Interviewer: What chemical problem does this site pose?

Designer: The target, a DUF3127 domain-containing protein from Flectobacillus, presents charged groups beside aromatic rings and the backbone of a strand. A binder has to cover the greasy parts without stranding the polar ones. All the structures and outcomes we discuss are computed, not measured.

Interviewer: The target sequence is: MQKQTLNAKFVSATPVQLIGEKNTKVRTITVDITENPQYPNCPVFQLIGDRCAFGDQLRTGDEIKLEYVIEARNYTKDGENRTITNLNVLNIFRTALTSLSLPNQTQPEPEEIF

The starting 63-residue minibinder, our first reference, is: GPPPERFYSVNVRLKSGKEFPLMFFSYAQTEDELRRFIAKHAFDIPPDDLEILSYSYRDVPPQ

A model of the two together, with the target as the first chain:
Amino acid sequence: MQKQTLNAKFVSATPVQLIGEKNTKVRTITVDITENPQYPNCPVFQLIGDRCAFGDQLRTGDEIKLEYVIEARNYTKDGENRTITNLNVLNIFRTALTSLSLPNQTQPEPEEIF
Amino acid sequence: GPPPERFYSVNVRLKSGKEFPLMFFSYAQTEDELRRFIAKHAFDIPPDDLEILSYSYRDVPPQ
Repeated sequence: MQKQTLNAKFVSATPVQLIGEKNTKVRTITVDITENPQYPNCPVFQLIGDRCAFGDQLRTGDEIKLEYVIEARNYTKDGENRTITNLNVLNIFRTALTSLSLPNQTQPEPEEIF
Repeated sequence: GPPPERFYSVNVRLKSGKEFPLMFFSYAQTEDELRRFIAKHAFDIPPDDLEILSYSYRDVPPQ
């Protein structure tokens, strides 16, 4: 399965939902990869199972690197071929924390300690 | 059998002195494998430019 990478800004995550007979955890995240502000580009990625934990750890505006796979399921229903395509996340790495928290002077390492 | 997948929590330091807390999934089993994994996947830098300050993990059950 071919892995893909994408640098983006984290926007939001949906709540965890449980689906299927095994109560599989699923949620989605929205990220921002807009290059031209007049043409917004905010794709949605799927988090499955233990990967749902990523949705709790990210904050809006975090710069991230996604590792994901494109997975499709092909099936036939009533003689018709159908395809569902998902962008399934393997990993998310924060490449920068949200640095706009200047009022976050309560962070454990004030500037004078560096 | 194949090695277990792990969910790591690490703190790293870059050559700039910047420290990053990271959480991710990896099959790395040794600190050297972990260093190489983080350097490549998170930052795309040489492993020698990355210092692991601390780490812990849990095993991830197979699907």

Suppose it carries E5L. Is it predicted to bind more poorly?

Designer: Yes, far more poorly. The binder's Glu5, in a loop, forms a salt bridge with target Arg51. Leucine cannot pair with that charge, and no reliable complex emerges. The reference stays.

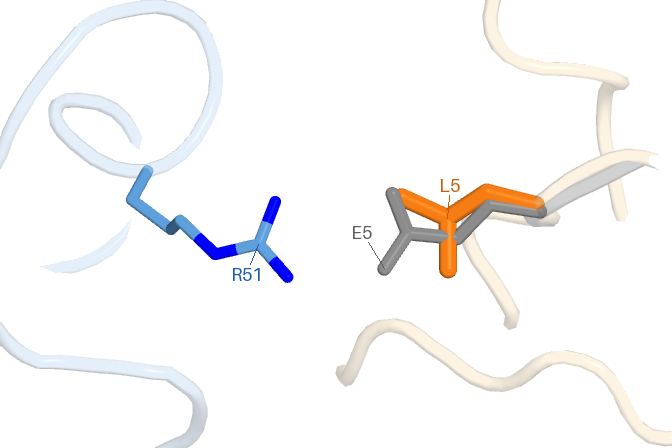
E5L laid onto the reference pose near Arg51, with the old side chain gray, the new one orange and target residues blue. Each close-up shows one of several predicted models, with close polar atoms joined by dashes; a bond that most other predictions lack is treated as absent in the text.

Interviewer: Which way do you predict E5W with K40V shifts affinity?

Designer: Sharply downward, with no trustworthy pose. Tryptophan also removes the charge facing target Arg51, while the binder's helical Lys40 only grazed target Lys65. I suspect the salt bridge, though this step cannot separate the two.

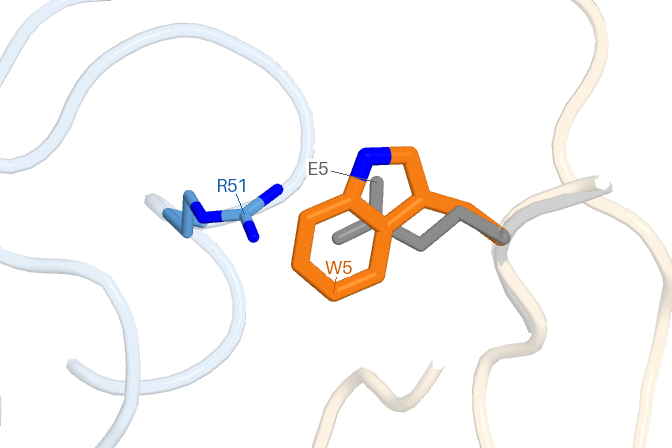
E5W laid onto the reference pose near target Arg51.

Interviewer: Does F7Y with M23F leave binding intact?

Designer: Yes, and predicted binding improves. Position 7, on the binder's first strand, goes from brushing target Gln57 to packing against Ala53. Phe23, on the second strand, rests on Gln57 as methionine did. Binder Phe20 gains target Thr95 and Leu97, and binder Leu22 gains Arg94. The strand may be seating better, and both mutations enter the reference.

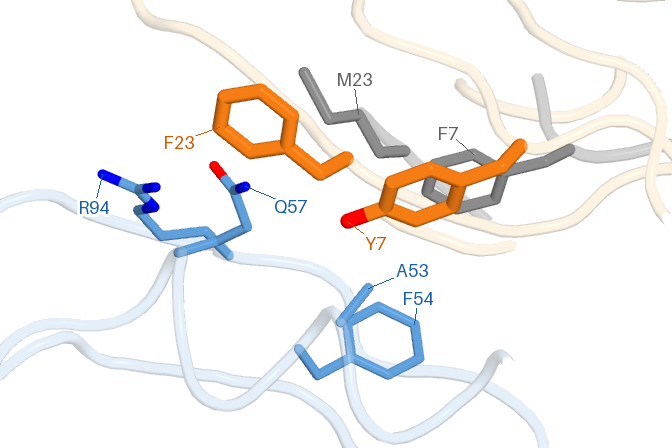
M23F and F7Y with target Ala53, Phe54, Gln57 and Arg94.

Interviewer: Suppose we add L14F and P21A. Would you expect a poorer binder?

Designer: No, a better one. Leu14, on the first strand, had no stable partner, whereas phenylalanine reaches target Phe114, plausibly a favorable meeting of rings. Position 21 still only skims target Arg94. Binder Tyr7 gains Phe54, Phe20 trades Leu97 for Arg94 and Ala96, and Leu22 leaves Arg94. Credit is uncertain, but both mutations carry forward.

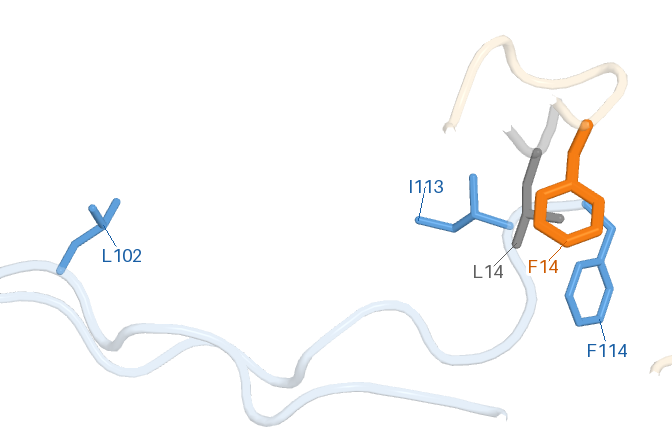
L14F with target Leu102, Ile113 and Phe114.

Interviewer: What is the prediction for S16A with A42H?

Designer: Affinity likely drops steeply. Alanine lacks the hydroxyl with which the binder's loop residue Ser16 bonded to the backbone of target Ile113. His42, in the binder's helix, keeps alanine's contact with target Phe93 and adds a hydrogen bond to the Arg94 backbone. But the pose shifts, parting binder Phe14 from Phe114 and Phe20 from Arg94 and Thr95. Neither mutation stays.

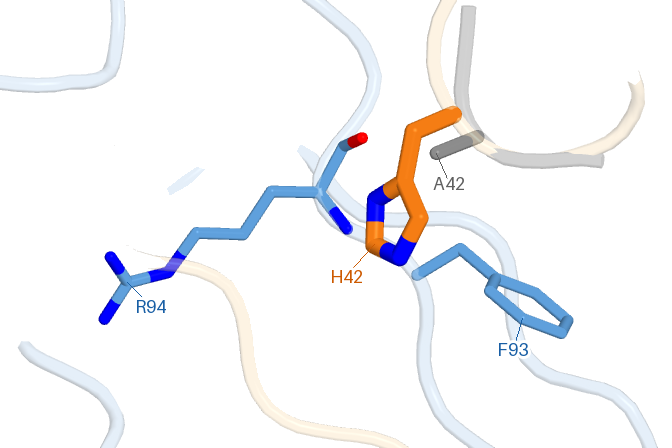
A42H near target Phe93 and Arg94, with the old binder laid onto the new pose.

Interviewer: Does binding survive F14M with F23R?

Designer: It is predicted to weaken. Met14 loses target Phe114. Arg23 leaves target Gln57 and, in a shifted pose, packs against Phe114 and bonds backbone to backbone with Ile113. Binder Tyr7 loses Ala53 and Phe54. The new contacts apparently don't repay the old, so the phenylalanines remain.

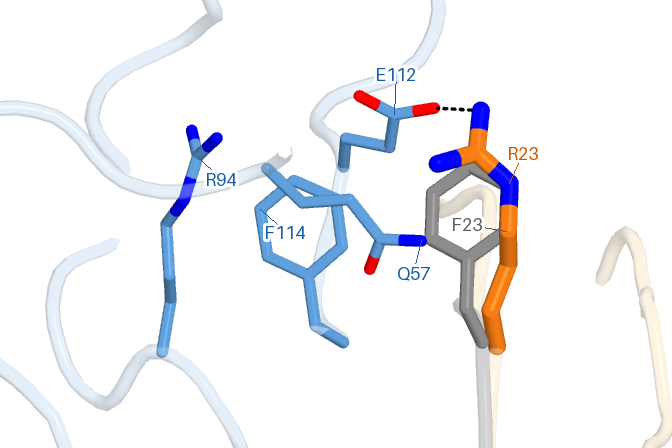
F23R with target Gln57, Arg94, Glu112 and Phe114.

Interviewer: Suppose E5P is present. Does the modelled binder get poorer?

Designer: Yes, much poorer. Proline gives up the salt bridge to target Arg51 and finds no lasting replacement, although binder Tyr7 gains a hydrogen bond to Gln57. With leucine also failing alone, I infer that the negative charge matters.

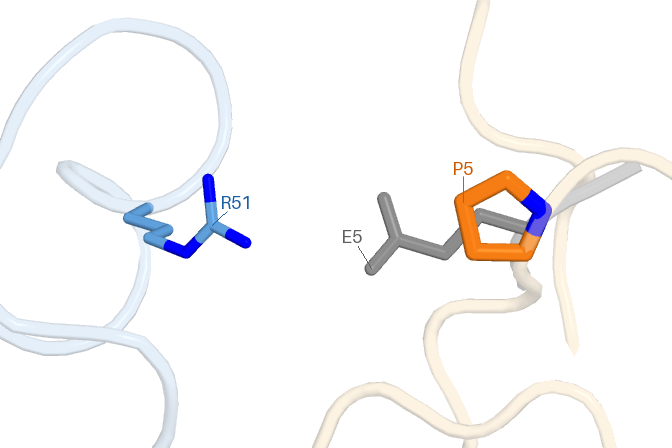
E5P near target Arg51.

Interviewer: Predict the direction for F20I.

Designer: Upward; affinity likely rises. Isoleucine covers the same target residues as phenylalanine: Arg94, Thr95 and Ala96. Binder Leu22 regains Arg94, while Tyr7 loses Phe54. A smaller, beta-branched side chain suits a strand and may let this one settle closer. This becomes the reference.

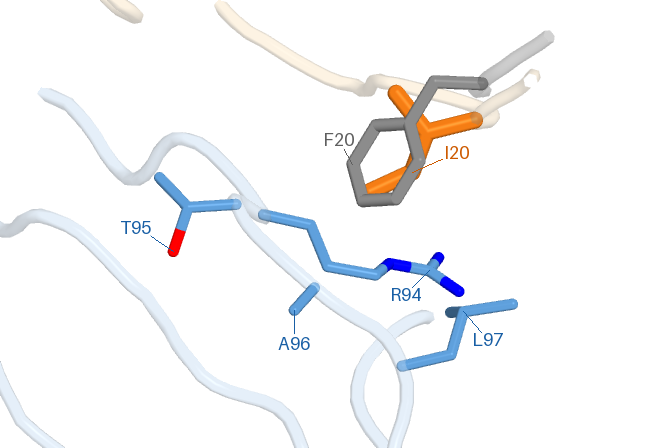
F20I with target Arg94, Thr95, Ala96 and Leu97.

Interviewer: Does R58K leave binding intact?

Designer: Yes, essentially untouched in the prediction. Arg58, on the binder's third strand, hardly reached target Asp50 and Ala53, and lysine has no persistent contact, so little seems at stake. Binder His41 gains a hydrogen bond to Glu67, but the reference stands.

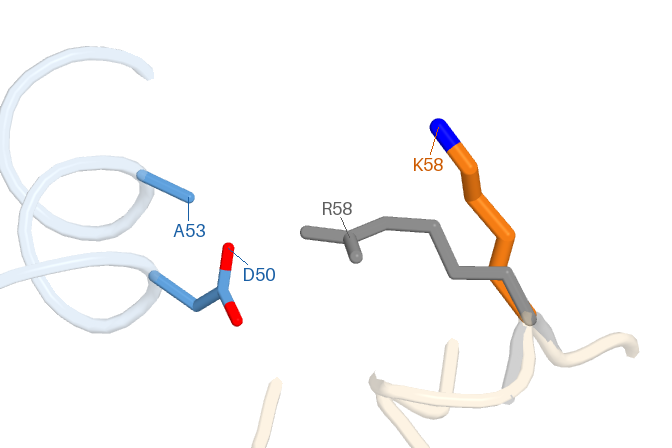
R58K near target Asp50 and Ala53.

Interviewer: Suppose we introduce I20Y and F25D. Is a poorer binder expected?

Designer: Yes, far poorer, with no dependable pose. Phe25, on the binder's second strand, lay against target Asp50, Arg51 and Phe54, its backbone bonded to Asn91. Aspartate removes that broad surface and would put like charge near Asp50. Tyrosine also restores bulk at position 20, so either could contribute.

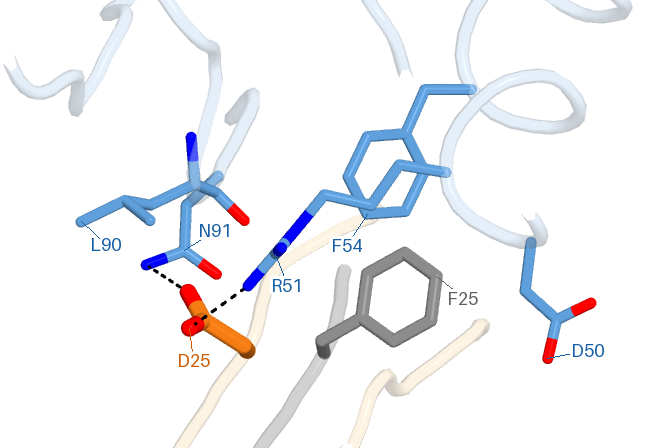
F25D with target Asp50, Arg51, Phe54, Leu90 and Asn91.

Interviewer: Where do you predict K15Y with A42Q takes affinity?

Designer: A long way down. The binder's loop residue Lys15 scarcely met target Phe114, and tyrosine finds no regular partner. Gln42 still touches target Phe93, but binder Ile20 loses all its packing along Arg94 to Ala96. A longer side chain at 42 may pry the surfaces apart, though it isn't tested alone.

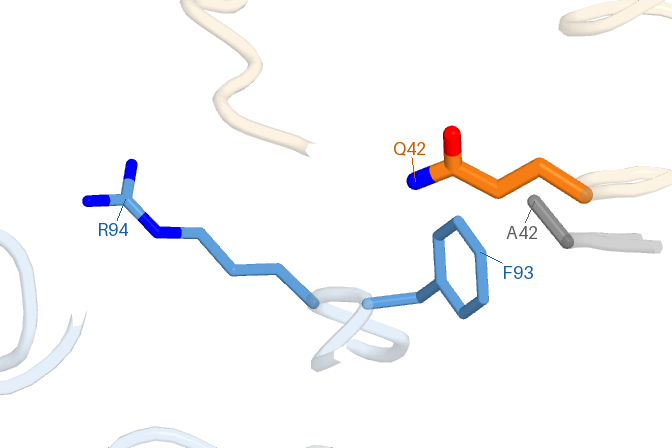
A42Q with target Phe93 and Arg94.

Interviewer: Is binding preserved with Y7H and F24H?

Designer: No, it is predicted to suffer badly. His7 loses target Ala53. His24, on the binder's second strand, keeps phenylalanine's contact with target Phe93, yet Ile20 again comes away. Smaller, more polar rings may cover these nonpolar spots poorly.

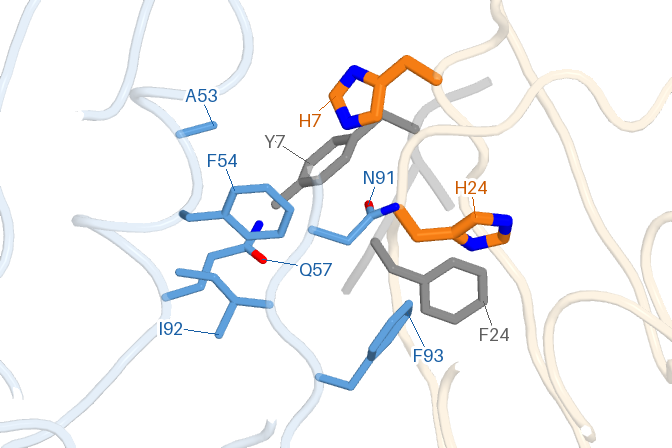
F24H and Y7H with target residues including Ala53, Phe54 and Phe93.

Interviewer: Suppose the mutations are K15H and A42R. Is the predicted binder poorer?

Designer: Yes, by a wide margin, and no credible pose remains. Binder Lys15 was marginal at target Phe114, whereas Ala42 sat against Phe93. Every larger residue tried at 42 accompanies a large loss, which suggests limited room, though each comes with a second mutation.

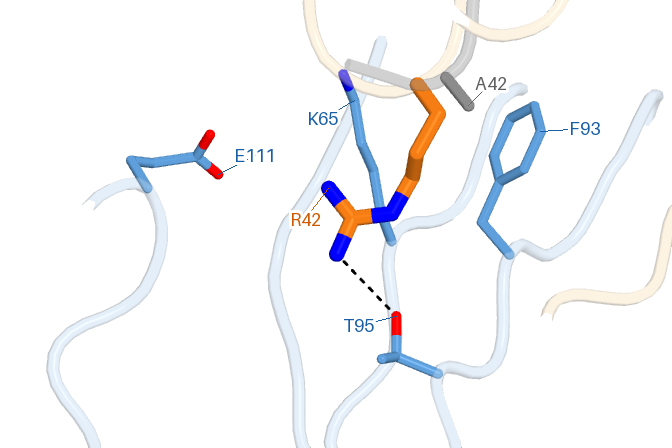
A42R with target Lys65, Phe93, Thr95 and Glu111.

Interviewer: Predict the effect of E5N with F23Y.

Designer: Affinity likely falls. Tyr23 keeps the packing on target Gln57, but neutral Asn5 loses the salt bridge to Arg51, so polarity alone seems insufficient. Binder Tyr7 gains Phe54 and Ser16 bonds backbone to backbone with Phe114. This loss is milder than the others involving position 5, and the contacts don't establish why.

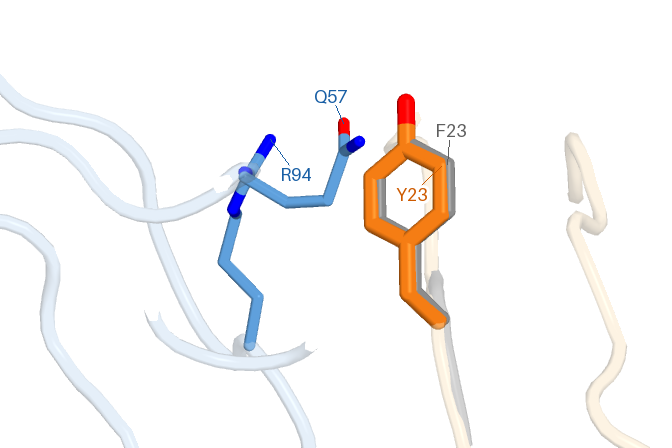
F23Y with target Gln57 and Arg94.

Interviewer: Does I20E with F24E leave binding intact?

Designer: No, predicted binding is severely impaired, with no convincing pose. Binder Ile20 covered target Arg94 to Ala96, and Phe24 met Phe93. Burying carboxylates there would probably cost too much in lost hydration, even with an arginine nearby.

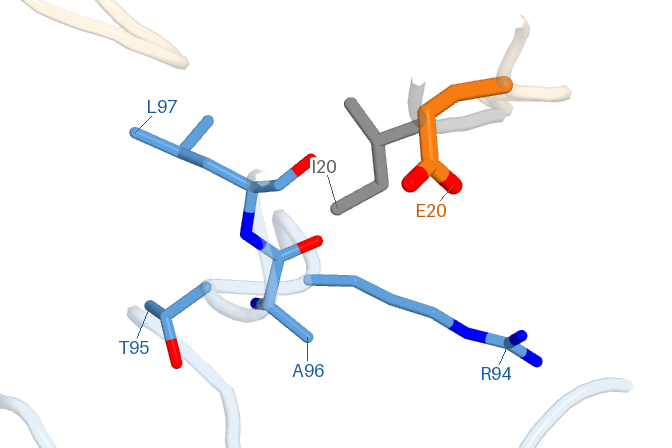
I20E with target Arg94, Thr95, Ala96 and Leu97.

Interviewer: Suppose we make L22Y. Do you expect poorer binding?

Designer: Yes, far poorer. Tyr22 retains leucine's packing on target Arg94 and adds a hydrogen bond to its backbone. However, binder Ile20, two places along the strand, leaves Arg94, Thr95 and Ala96 for Ile113. The bulkier ring seems to displace its neighbor, a cost the new bond doesn't cover.

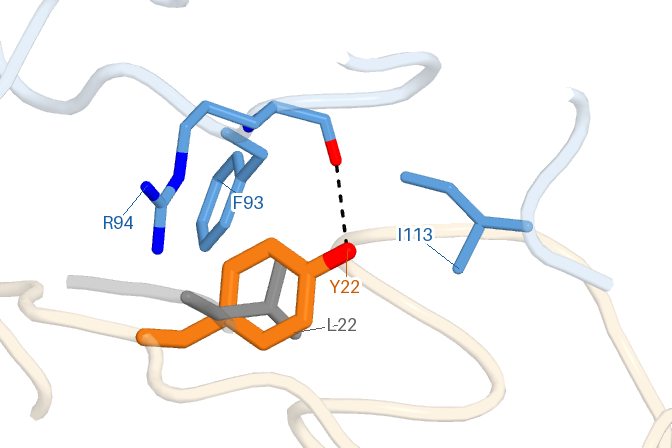
L22Y with target Phe93, Arg94 and Ile113.

Interviewer: What shift do you predict for Y7W with F24V?

Designer: Downward. Trp7 keeps target Ala53 and adds Asp50. Val24 still contacts target Phe93, now joined by binder Leu22, but Ile20 loses its usual partners. Perhaps a smaller side chain at 24 lets the strand slip, though either mutation could be responsible.

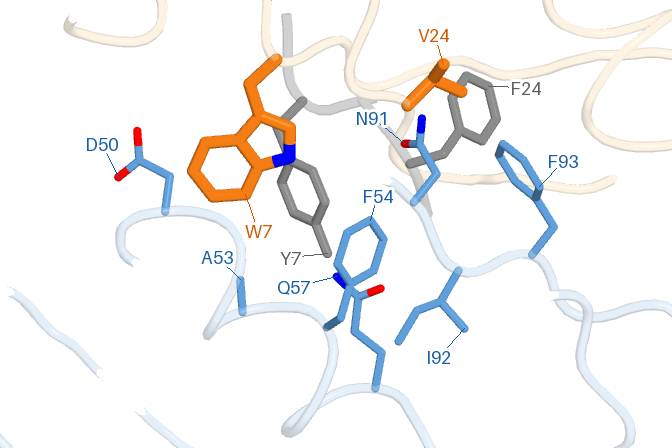
Y7W and F24V with target residues including Asp50, Ala53 and Phe93.

Interviewer: Which design comes out best overall?

Designer: The one carrying F7Y, L14F, F20I, P21A and M23F. It has a confidently modelled interface and is predicted to bind far better than the start.

Its sequence is: GPPPERYYSVNVRFKSGKEIALFFFSYAQTEDELRRFIAKHAFDIPPDDLEILSYSYRDVPPQ

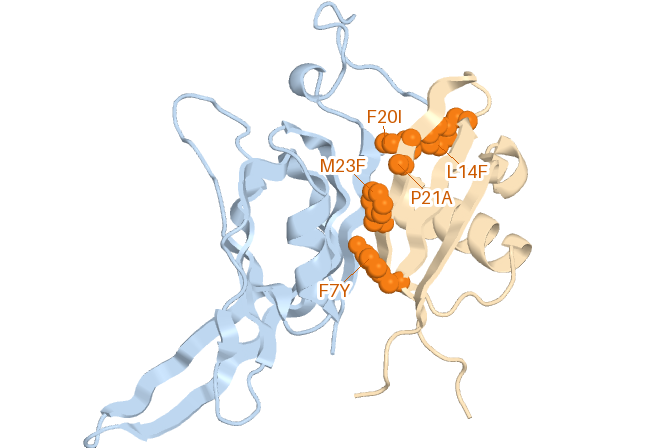
The final complex, with the target pale blue, the binder pale orange and the mutated side chains as orange spheres.

Interviewer: So what does this target want from a binder?

Designer: The predictions favor a hydrophobic second strand. Binder Ile20 and Leu22 lie along target Arg94 to Ala96, Phe23 meets Gln57, Phe24 meets Phe93, and Phe25 spans Asp50, Arg51 and Phe54. The binder's helix surrounds target Phe93 with Phe37, His41 and a small Ala42.

At the edges, they favor binder Glu5 opposite target Arg51, Tyr7 on Ala53, Phe14 on Phe114 and Ser16 bonding to the Ile113 backbone. The evidence is clearest for Glu5, Ile20 and Leu22, where single mutations isolate the effect.

They disfavor removing the charge at 5, putting acids at 20, 24 or 25, and adding bulk at 22 or 42. Be wary of any new contact that comes at the price of Ile20's packing.